The starting design is a nanobody that finds no settled position in the model against its target, a bacterial protein containing the DUF433 domain. Whether an edit raises or lowers binding comes from computation, as do all the structures, and none of it has been checked by measurement.

Target sequence: MQFEDYFYFFEDEIRLKGHRIWIDDVVNYYHQGYSPEQIASEFPGLKLEVLYATIAYYLHNQAQIDAYITQLKAWRERQYQTARTNSMMHRLRERVQRSP

Starting design: QVQLVETGGGSVQAGDSLTLSCAASERISSKYSMGWYRQVPGKEREPVAALNLNFDRINYADSVEGRFTISRDNAKNTMYLRMSSLKPEDTAVYYCAAKEVPSRSDDSRYWGQGTQVTVSS

Backbone model:
């Protein structure tokens, strides 16, 4: 059994096979100092075997996965800022249109 | 925004092989995750094969694993789907897709217009 057998690779995503948990979710907890057992408690139904395999896979591919996670965080921040700007522009247009 | 054009569809008999091509309007090797989807009328579009370029991995749907092969020619900005041992249940419109990566949004995915594959018994 290879480590890659624990994952579903789709597009840019690495998902824990059989779960709605992505490798970046696990790595985020790992970076906060959570033990594998503490991380498992955050994901009902996740077996410790799968979690330890995920951490081992991460550590083996750390440079590549860290770069991906950094880029993904930057993408999420851009989406947040765009949504906030659009919401502010919508509210401003509503106030202008309602001004008697 | 990337433009995608599929070619190579057609009508064949069960057991035959067919190769689809997807030409992209810009370099695909580092900006996009590329893949093939298919759609039978009345059903949702389903993934068939996808390249994860960051991790050099290919994911195939269970129904086509061992029969279909995705590949690419980066010099031509072209992705291929070689389909062998075709079955009537493979009859569908096949779409090339490119997802601008990294992203967790379907809005970052671009589609070709599709090519029909029909497999007769």
């Amino acid at each position: 059994m290879q480590f890659e057998d624990y994952f579903y690779f789709f597009e840019d995503e690495i998902r824990l096979k059989g779960h709605r948990i992505w490798i970046d979710d696990v790595v985020n907890y790992y970076h906060q100092g959570y033990s594998p057992e503490q991380i498992a408690s955050e994901f009902p139904g996740l077996k410790l075997e799968v979690l330890y395999a995920t951490i081992a896979y991460y550590l083996h591919n750390q440079a590549q996965i860290d770069a991906y996670i950094t880029q993904l965080k930057a993408w999420r921040e851009r989406q947040y800022q765009t949504a906030r700007t659009n919401s502010m522009m919508h509210r401003l247009r509503e106030r202008v249109q309602r001004s008697p | 925004q990337v433009q995608l054009v599929e070619t190579g569809g057609g009508s064949v008999q069960a057991g035959d092989s067919l190769t689809l091509s997807c030409a992209a309007s810009e370099r695909i090797s580092s900006k996009y995750s590329m893949g093939w989807y298919r759609q039978v009328p009345g059903k949702e579009r389903e993934p068939v094969a996808a390249l994860n370029l960051n991790f050099d991995r290919i994911n195939y749907a269970d129904s086509v694993e061992g029969r279909f092969t995705i590949s690419r020619d980066n010099a031509k900005n072209t992705m291929y789907l070689r389909m062998s041992s075709l079955k009537p249940e493979d009859t569908a419109v096949y779409y090339c897709a490119a997802k601008e990566v990294p992203s967790r949004s379907d809005d970052s995915r671009y589609w070709g217009q599709g090519t029909q594959v029909t497999v007769s018994s």

Residues are numbered sequentially along each chain, not by an antibody scheme. Each new design is built on and compared with the best so far, called the working design.

When it comes to P102K, in the binder's CDR3, predicted binding gets worse. Neither version can be placed reliably on the target, so no contacts explain the difference. The starting sequence remains the working design.

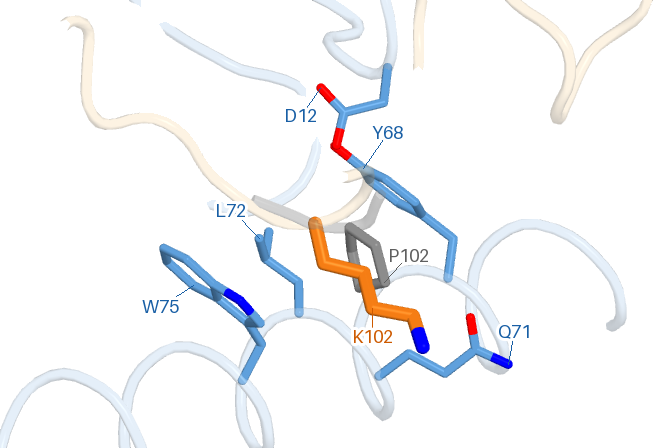
P102K near target D12, Y68, Q71, L72 and W75, with the old side chain gray, the new one orange and target residues blue. Here and below, any dashes link polar atoms that lie close in one sampled model; the discussion ignores those that don't recur across predictions.

The variant with Y32F, R57H and S103N, one edit in each CDR, gains predicted affinity and becomes the working design. The binder now has a defined position. Its H57 rests against target E4 and F9, while N103 makes a backbone hydrogen bond to target D12 and lies against W75. F32 has no consistent partner. With the edits arriving together, none can claim the credit.

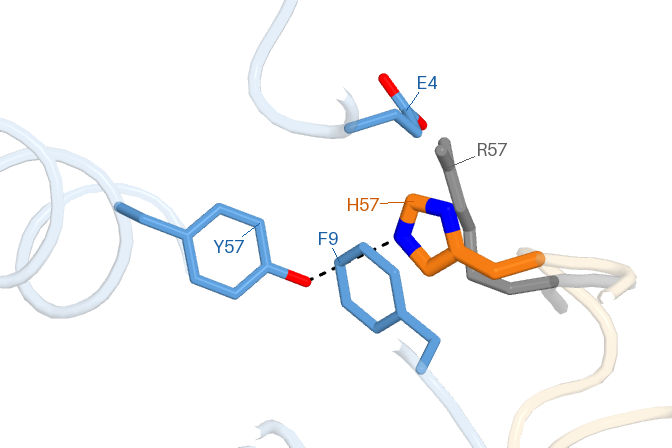
R57H beside target E4, F9 and Y57.

S33M, in CDR1, appears to impair modelled binding severely and is dropped. The serine sits against target E11, and with methionine the model can no longer place the binder. The longer side chain probably does not fit.

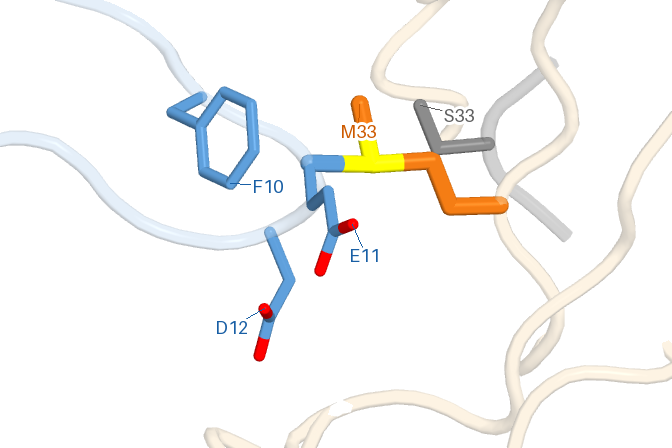
S33M with target F10, E11 and D12.

Once K31L is in CDR1, affinity is expected to be higher, and the edit is kept. Neither residue holds a contact with the target, so the effect seems indirect. Binder F32 now meets target D12 and Y68, and framework Y37 meets E11. In exchange, binder N59 loses its hydrogen bond to the target's F9 backbone, K99 its salt bridge to E11, and V101 its contact with D12.

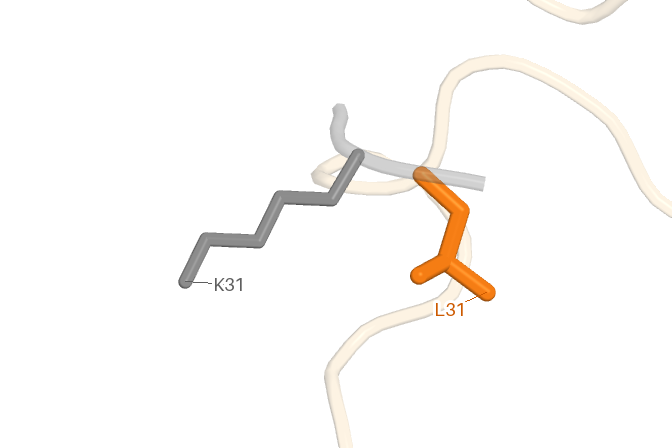
K31L, with no target residue close enough to draw.

With F32H, N52T and F55H, predicted binding gets much worse, and the working design stands. Binder F32 lay against target D12 and Y68, N52 hydrogen-bonded to the E11 backbone, and F55 covered a largely hydrophobic patch of F9, I14, Q64, I65 and Y68. The variant has no reliable placement. Histidine is more polar than phenylalanine and threonine has less reach than asparagine, so any of the edits could contribute.

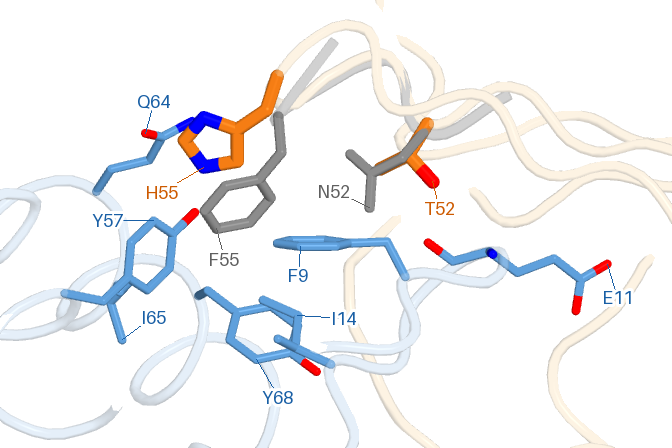
F55H and N52T, laid onto the earlier design's pose, with target F9, E11, I14, Q64, I65 and Y68.

The A97S, N103E and S108Y variant loses a great deal of predicted affinity, along with its defined position, and is discarded. Of these CDR3 residues, only N103 steadily engaged the target, at D12 and W75. A glutamate beside acidic D12 could be repelled, though the other edits may share the blame.

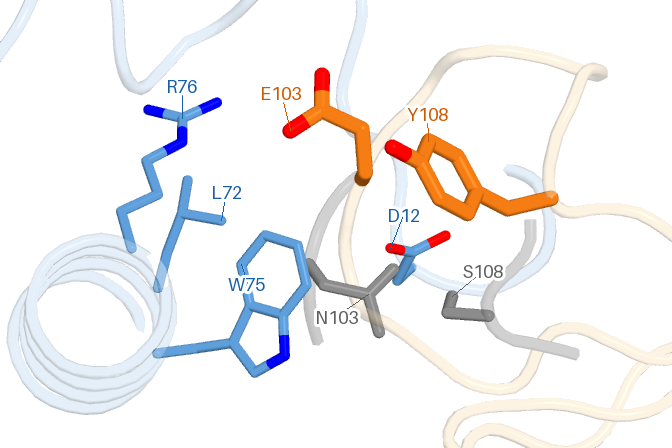
N103E and S108Y near target D12, L72, W75 and R76.

F32K, A50P and R109H together appear to impair modelled binding badly, and none is kept. Binder F32 touched target D12 and Y68, A50 touched F10, and R109 formed a salt bridge with E11. No dependable arrangement remains. Losing an aromatic ring, constraining the backbone with proline and giving up a charge pair are all plausible causes.

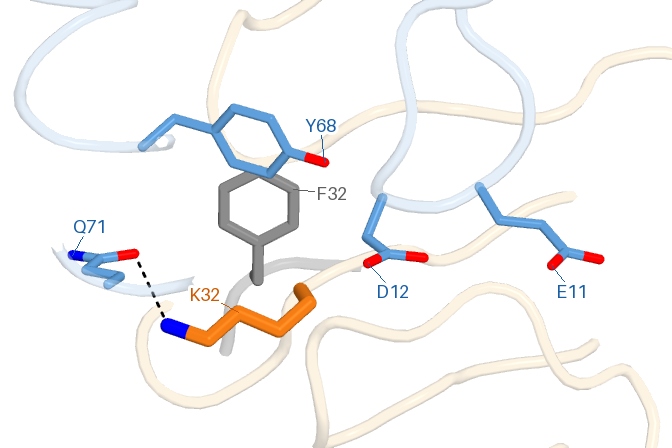
F32K with target E11, D12, Y68 and Q71.

Once F55I, H57I and S108N are in, affinity is expected to be far lower, so the working design is unchanged. Binder F55 and H57 both leaned on target F9, with F55 spanning the wider hydrophobic patch, while S108 had no steady partner. The binder's position becomes uncertain, perhaps because two flat rings give way to branched side chains at once.

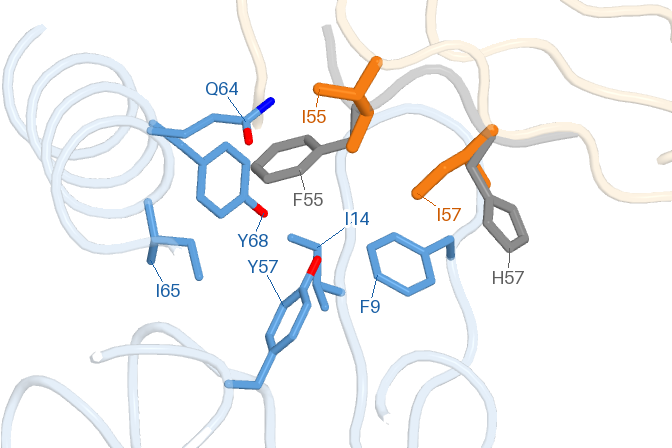
F55I and H57I, laid onto the earlier design's pose, with target F9, I14, Y57, Q64, I65 and Y68.

As for P102I, R104Y and S108K, predicted binding gets much worse, with no settled placement, and the edits are dropped. Binder P102 lay along the target helix at Y68, Q71 and L72. R104 made a backbone hydrogen bond to target D12, touched D12, E13 and W22, and formed a salt bridge with D24, despite the like charge of nearby R76. Tyrosine cannot supply that salt bridge, which may be part of the cost.

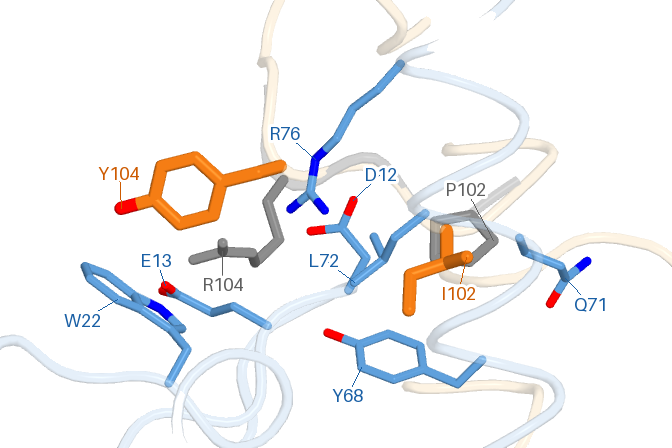
R104Y and P102I, laid onto the earlier design's pose, with target D12, E13, W22, Y68, Q71, L72 and R76.

The A50F, R104T and S108Y variant loses predicted affinity heavily and is set aside. Again the model cannot place the binder. Threonine lacks the charge and reach that took R104 to target D24, and phenylalanine may crowd target F10 where alanine fitted. The design does not separate these effects from that of S108Y.

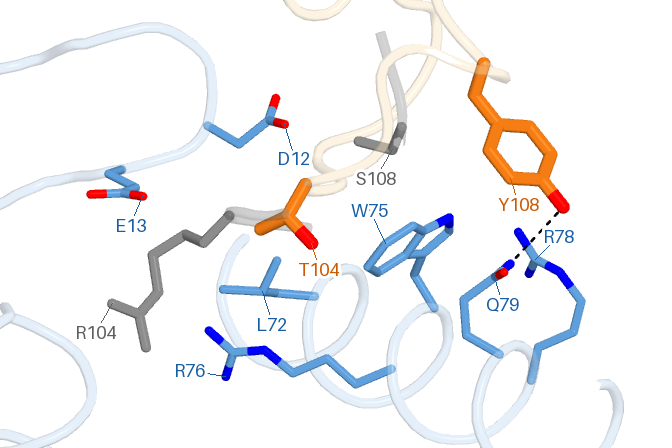
R104T and S108Y near target D12, E13, L72, W75 and R76.

F55I on its own appears to impair modelled binding sharply and is not kept. The binder loses its defined position, suggesting that this working design relies on the ring's broad coverage of target F9, I14, Q64, I65 and Y68. This edit alone could account for the earlier loss with H57I and S108N.

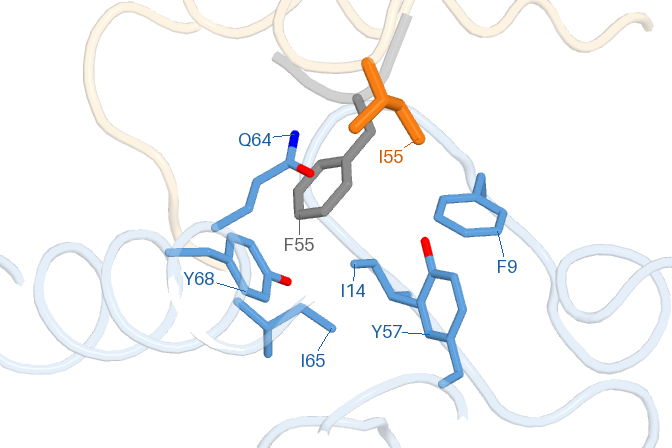
F55I, laid onto the earlier design's pose, with target F9, I14, Q64, I65 and Y68.

Once N103S restores the original serine, affinity is expected to be far higher, giving a new working design. Like asparagine, the serine makes a backbone hydrogen bond to target D12 and touches W75. Binder S108 now also reaches W75, while R104 stops packing against D12 and R109 against E11. These shifts hardly explain so large a gain, but a smaller side chain may let CDR3 settle more comfortably. Notice that S103N arrived in a favorable group without necessarily being helpful itself.

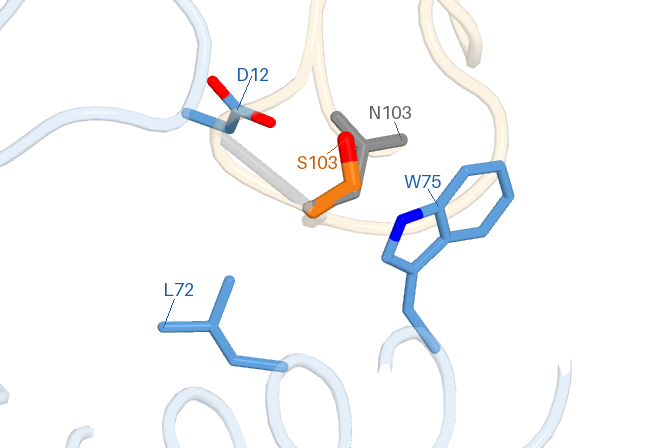
N103S with target D12, L72 and W75.

When it comes to F55I, K99L and V101G together, predicted binding gets better, and all are carried forward. Binder I55 holds target F9 and I14 but gives up Q64, I65 and Y68. L99 lies against target E11, replacing the lysine's salt bridge to D12, and G101 only grazes W75. Binder F32 extends to target Q71 and L72 and N52 packs against E11, while Y37 loses its packing on F10 and E11, and N54 its backbone hydrogen bond to Q64. F55I was costly alone, so its effect seems to depend on context, whether the accompanying edits or the restored S103.

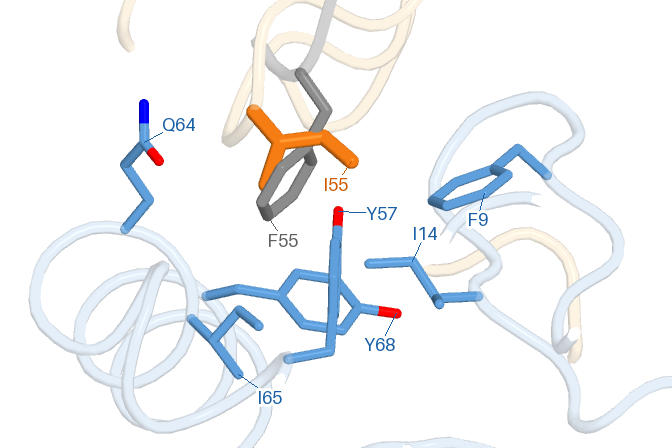
F55I with target F9, I14, Q64, I65 and Y68.

The F32H variant loses predicted affinity and is dropped. Histidine keeps target D12, Y68 and Q71 and hydrogen-bonds to Q71, but it lets go of L72, and binder N54 loses its own bond to Q71. One hydrogen bond is thus traded for another, and the more hydrophobic ring seems to suit this helix better.

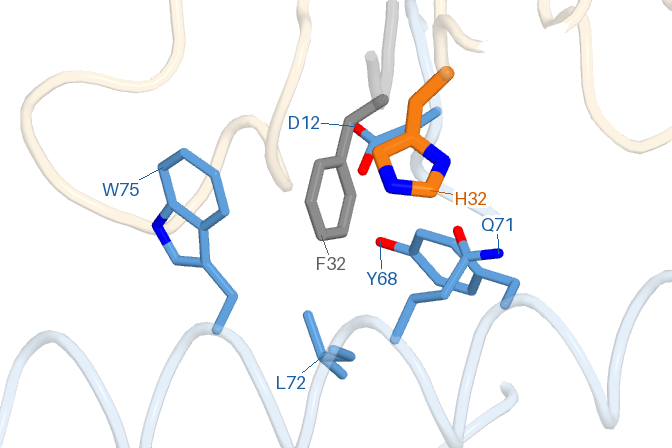
F32H with target D12, Y68, Q71, L72 and W75.

E100R, in CDR3, appears to have almost no effect on modelled binding, so the working design keeps its glutamate. Either residue merely brushes target W75, although binder S105 gains a hydrogen bond to it. Charge probably matters little at so peripheral a position.

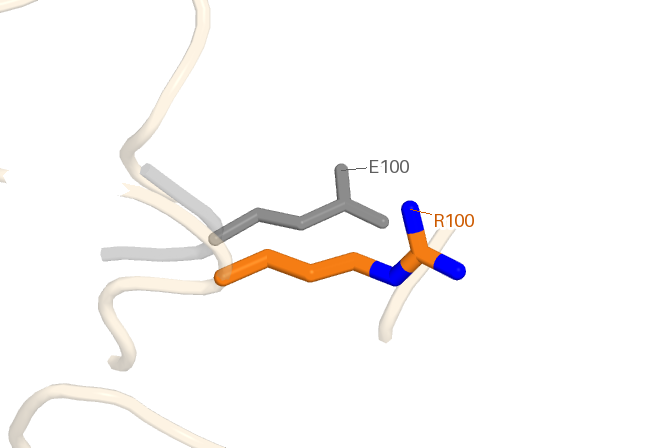
E100R, with no target residue near enough to show.

Once P102V is in, affinity is expected to be lower, and the proline stays. Valine retains target L72 and W75 and adds D12, which binder L99 also reaches. However, binder F32 loses D12, and N52 no longer packs against E11 or D12. Proline's rigid ring may hold CDR3 in a shape that suits the neighboring loops.

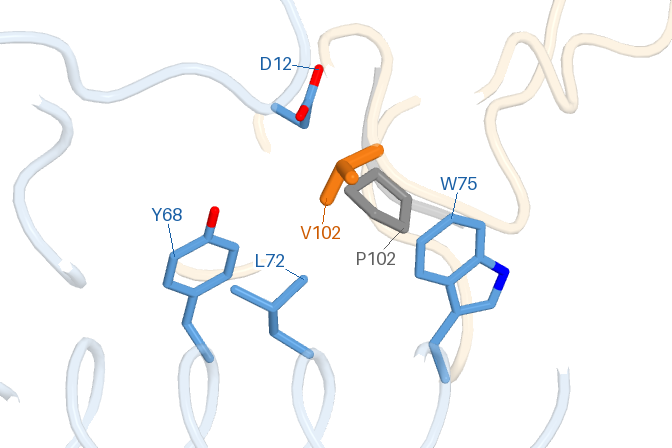
P102V with target D12, Y68, L72 and W75.

With L51G, E100R and D106P, predicted binding gets worse, and the edits are discarded. Binder position 51 only skims target E11 before and after, position 100 likewise skims W75, and P106 loses the aspartate's faint contact with W75. Binder N52 trades its packing on E11 and its hydrogen bonds to the E11 and D12 backbone for a backbone-to-backbone bond with E11, which S103 now touches. Since E100R was neutral alone, the glycine or proline is the likelier cause, perhaps through altered loop shape.

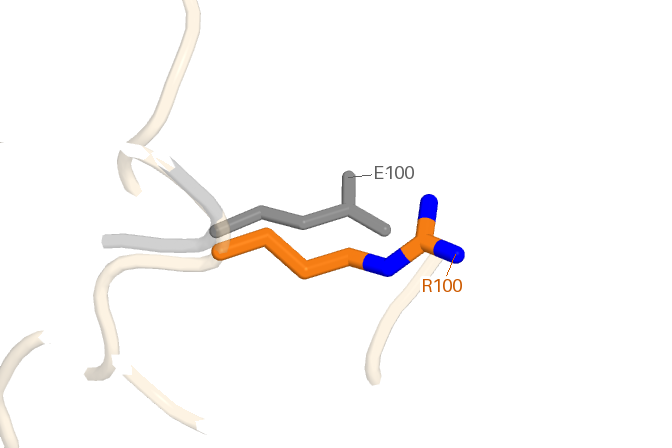
E100R, with no target residue within drawing range.

The S33N variant loses much of its predicted affinity and is not kept. Asparagine stays against target E11 and adds a hydrogen bond to its backbone, and binder S103 also reaches E11. Yet binder P47 and N59 come away from target F10, and A50 from E11. As with methionine, a larger side chain seems to disturb a close fit.

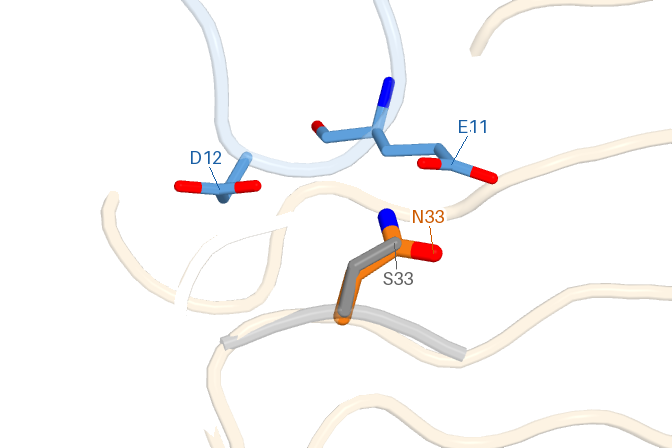
S33N with target E11 and D12.

The best design overall carries K31L, Y32F, F55I, R57H, K99L and V101G. It is predicted to bind far better than the start, and its interface is modelled with confidence.

Final design: QVQLVETGGGSVQAGDSLTLSCAASERISSLFSMGWYRQVPGKEREPVAALNLNIDHINYADSVEGRFTISRDNAKNTMYLRMSSLKPEDTAVYYCAALEGPSRSDDSRYWGQGTQVTVSS

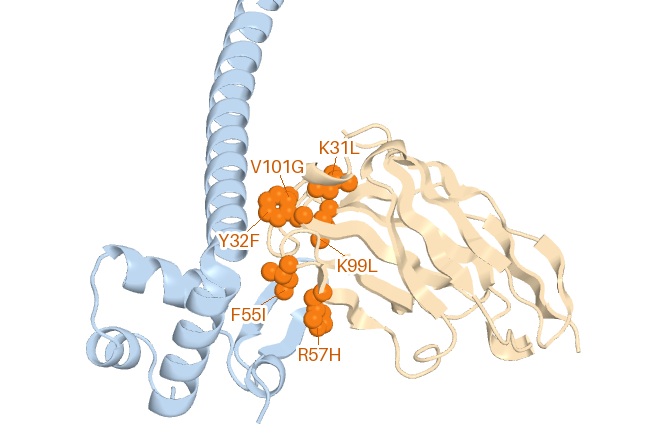
The final complex, with the target pale blue, the binder pale orange and side chains that differ from the start as orange spheres.

The predictions favor a binder that closely surrounds the target's stretch from F9 to I14. Around target F10 and E11 sit the binder's compact S33, P47 and A50, with L99 also against E11. Polar partners complete the fit: binder N52 and N59 hydrogen-bond to the target backbone, Y37 and R109 engage E11, and S103 bonds to D12 and E13. Binder I55 and H57 cover target F9, and I55 also reaches I14.

Along the target helix from Y68 to W75, the predictions favor hydrophobic rings, phenylalanine at binder position 32 and proline at 102, with S30 and N54 hydrogen-bonding to Q71. Arginine at 104 supplies the salt bridge to target D24, though it was never changed alone. Away from the contacts, leucine is preferred to lysine at 31, and position 100 tolerates either charge.

The models argue against enlarging the serines at binder positions 33 and 103, making 32 more polar, replacing P102, or assuming that isoleucine at 55 will work in another background. They also discourage chasing an extra hydrogen bond at the expense of the surrounding fit.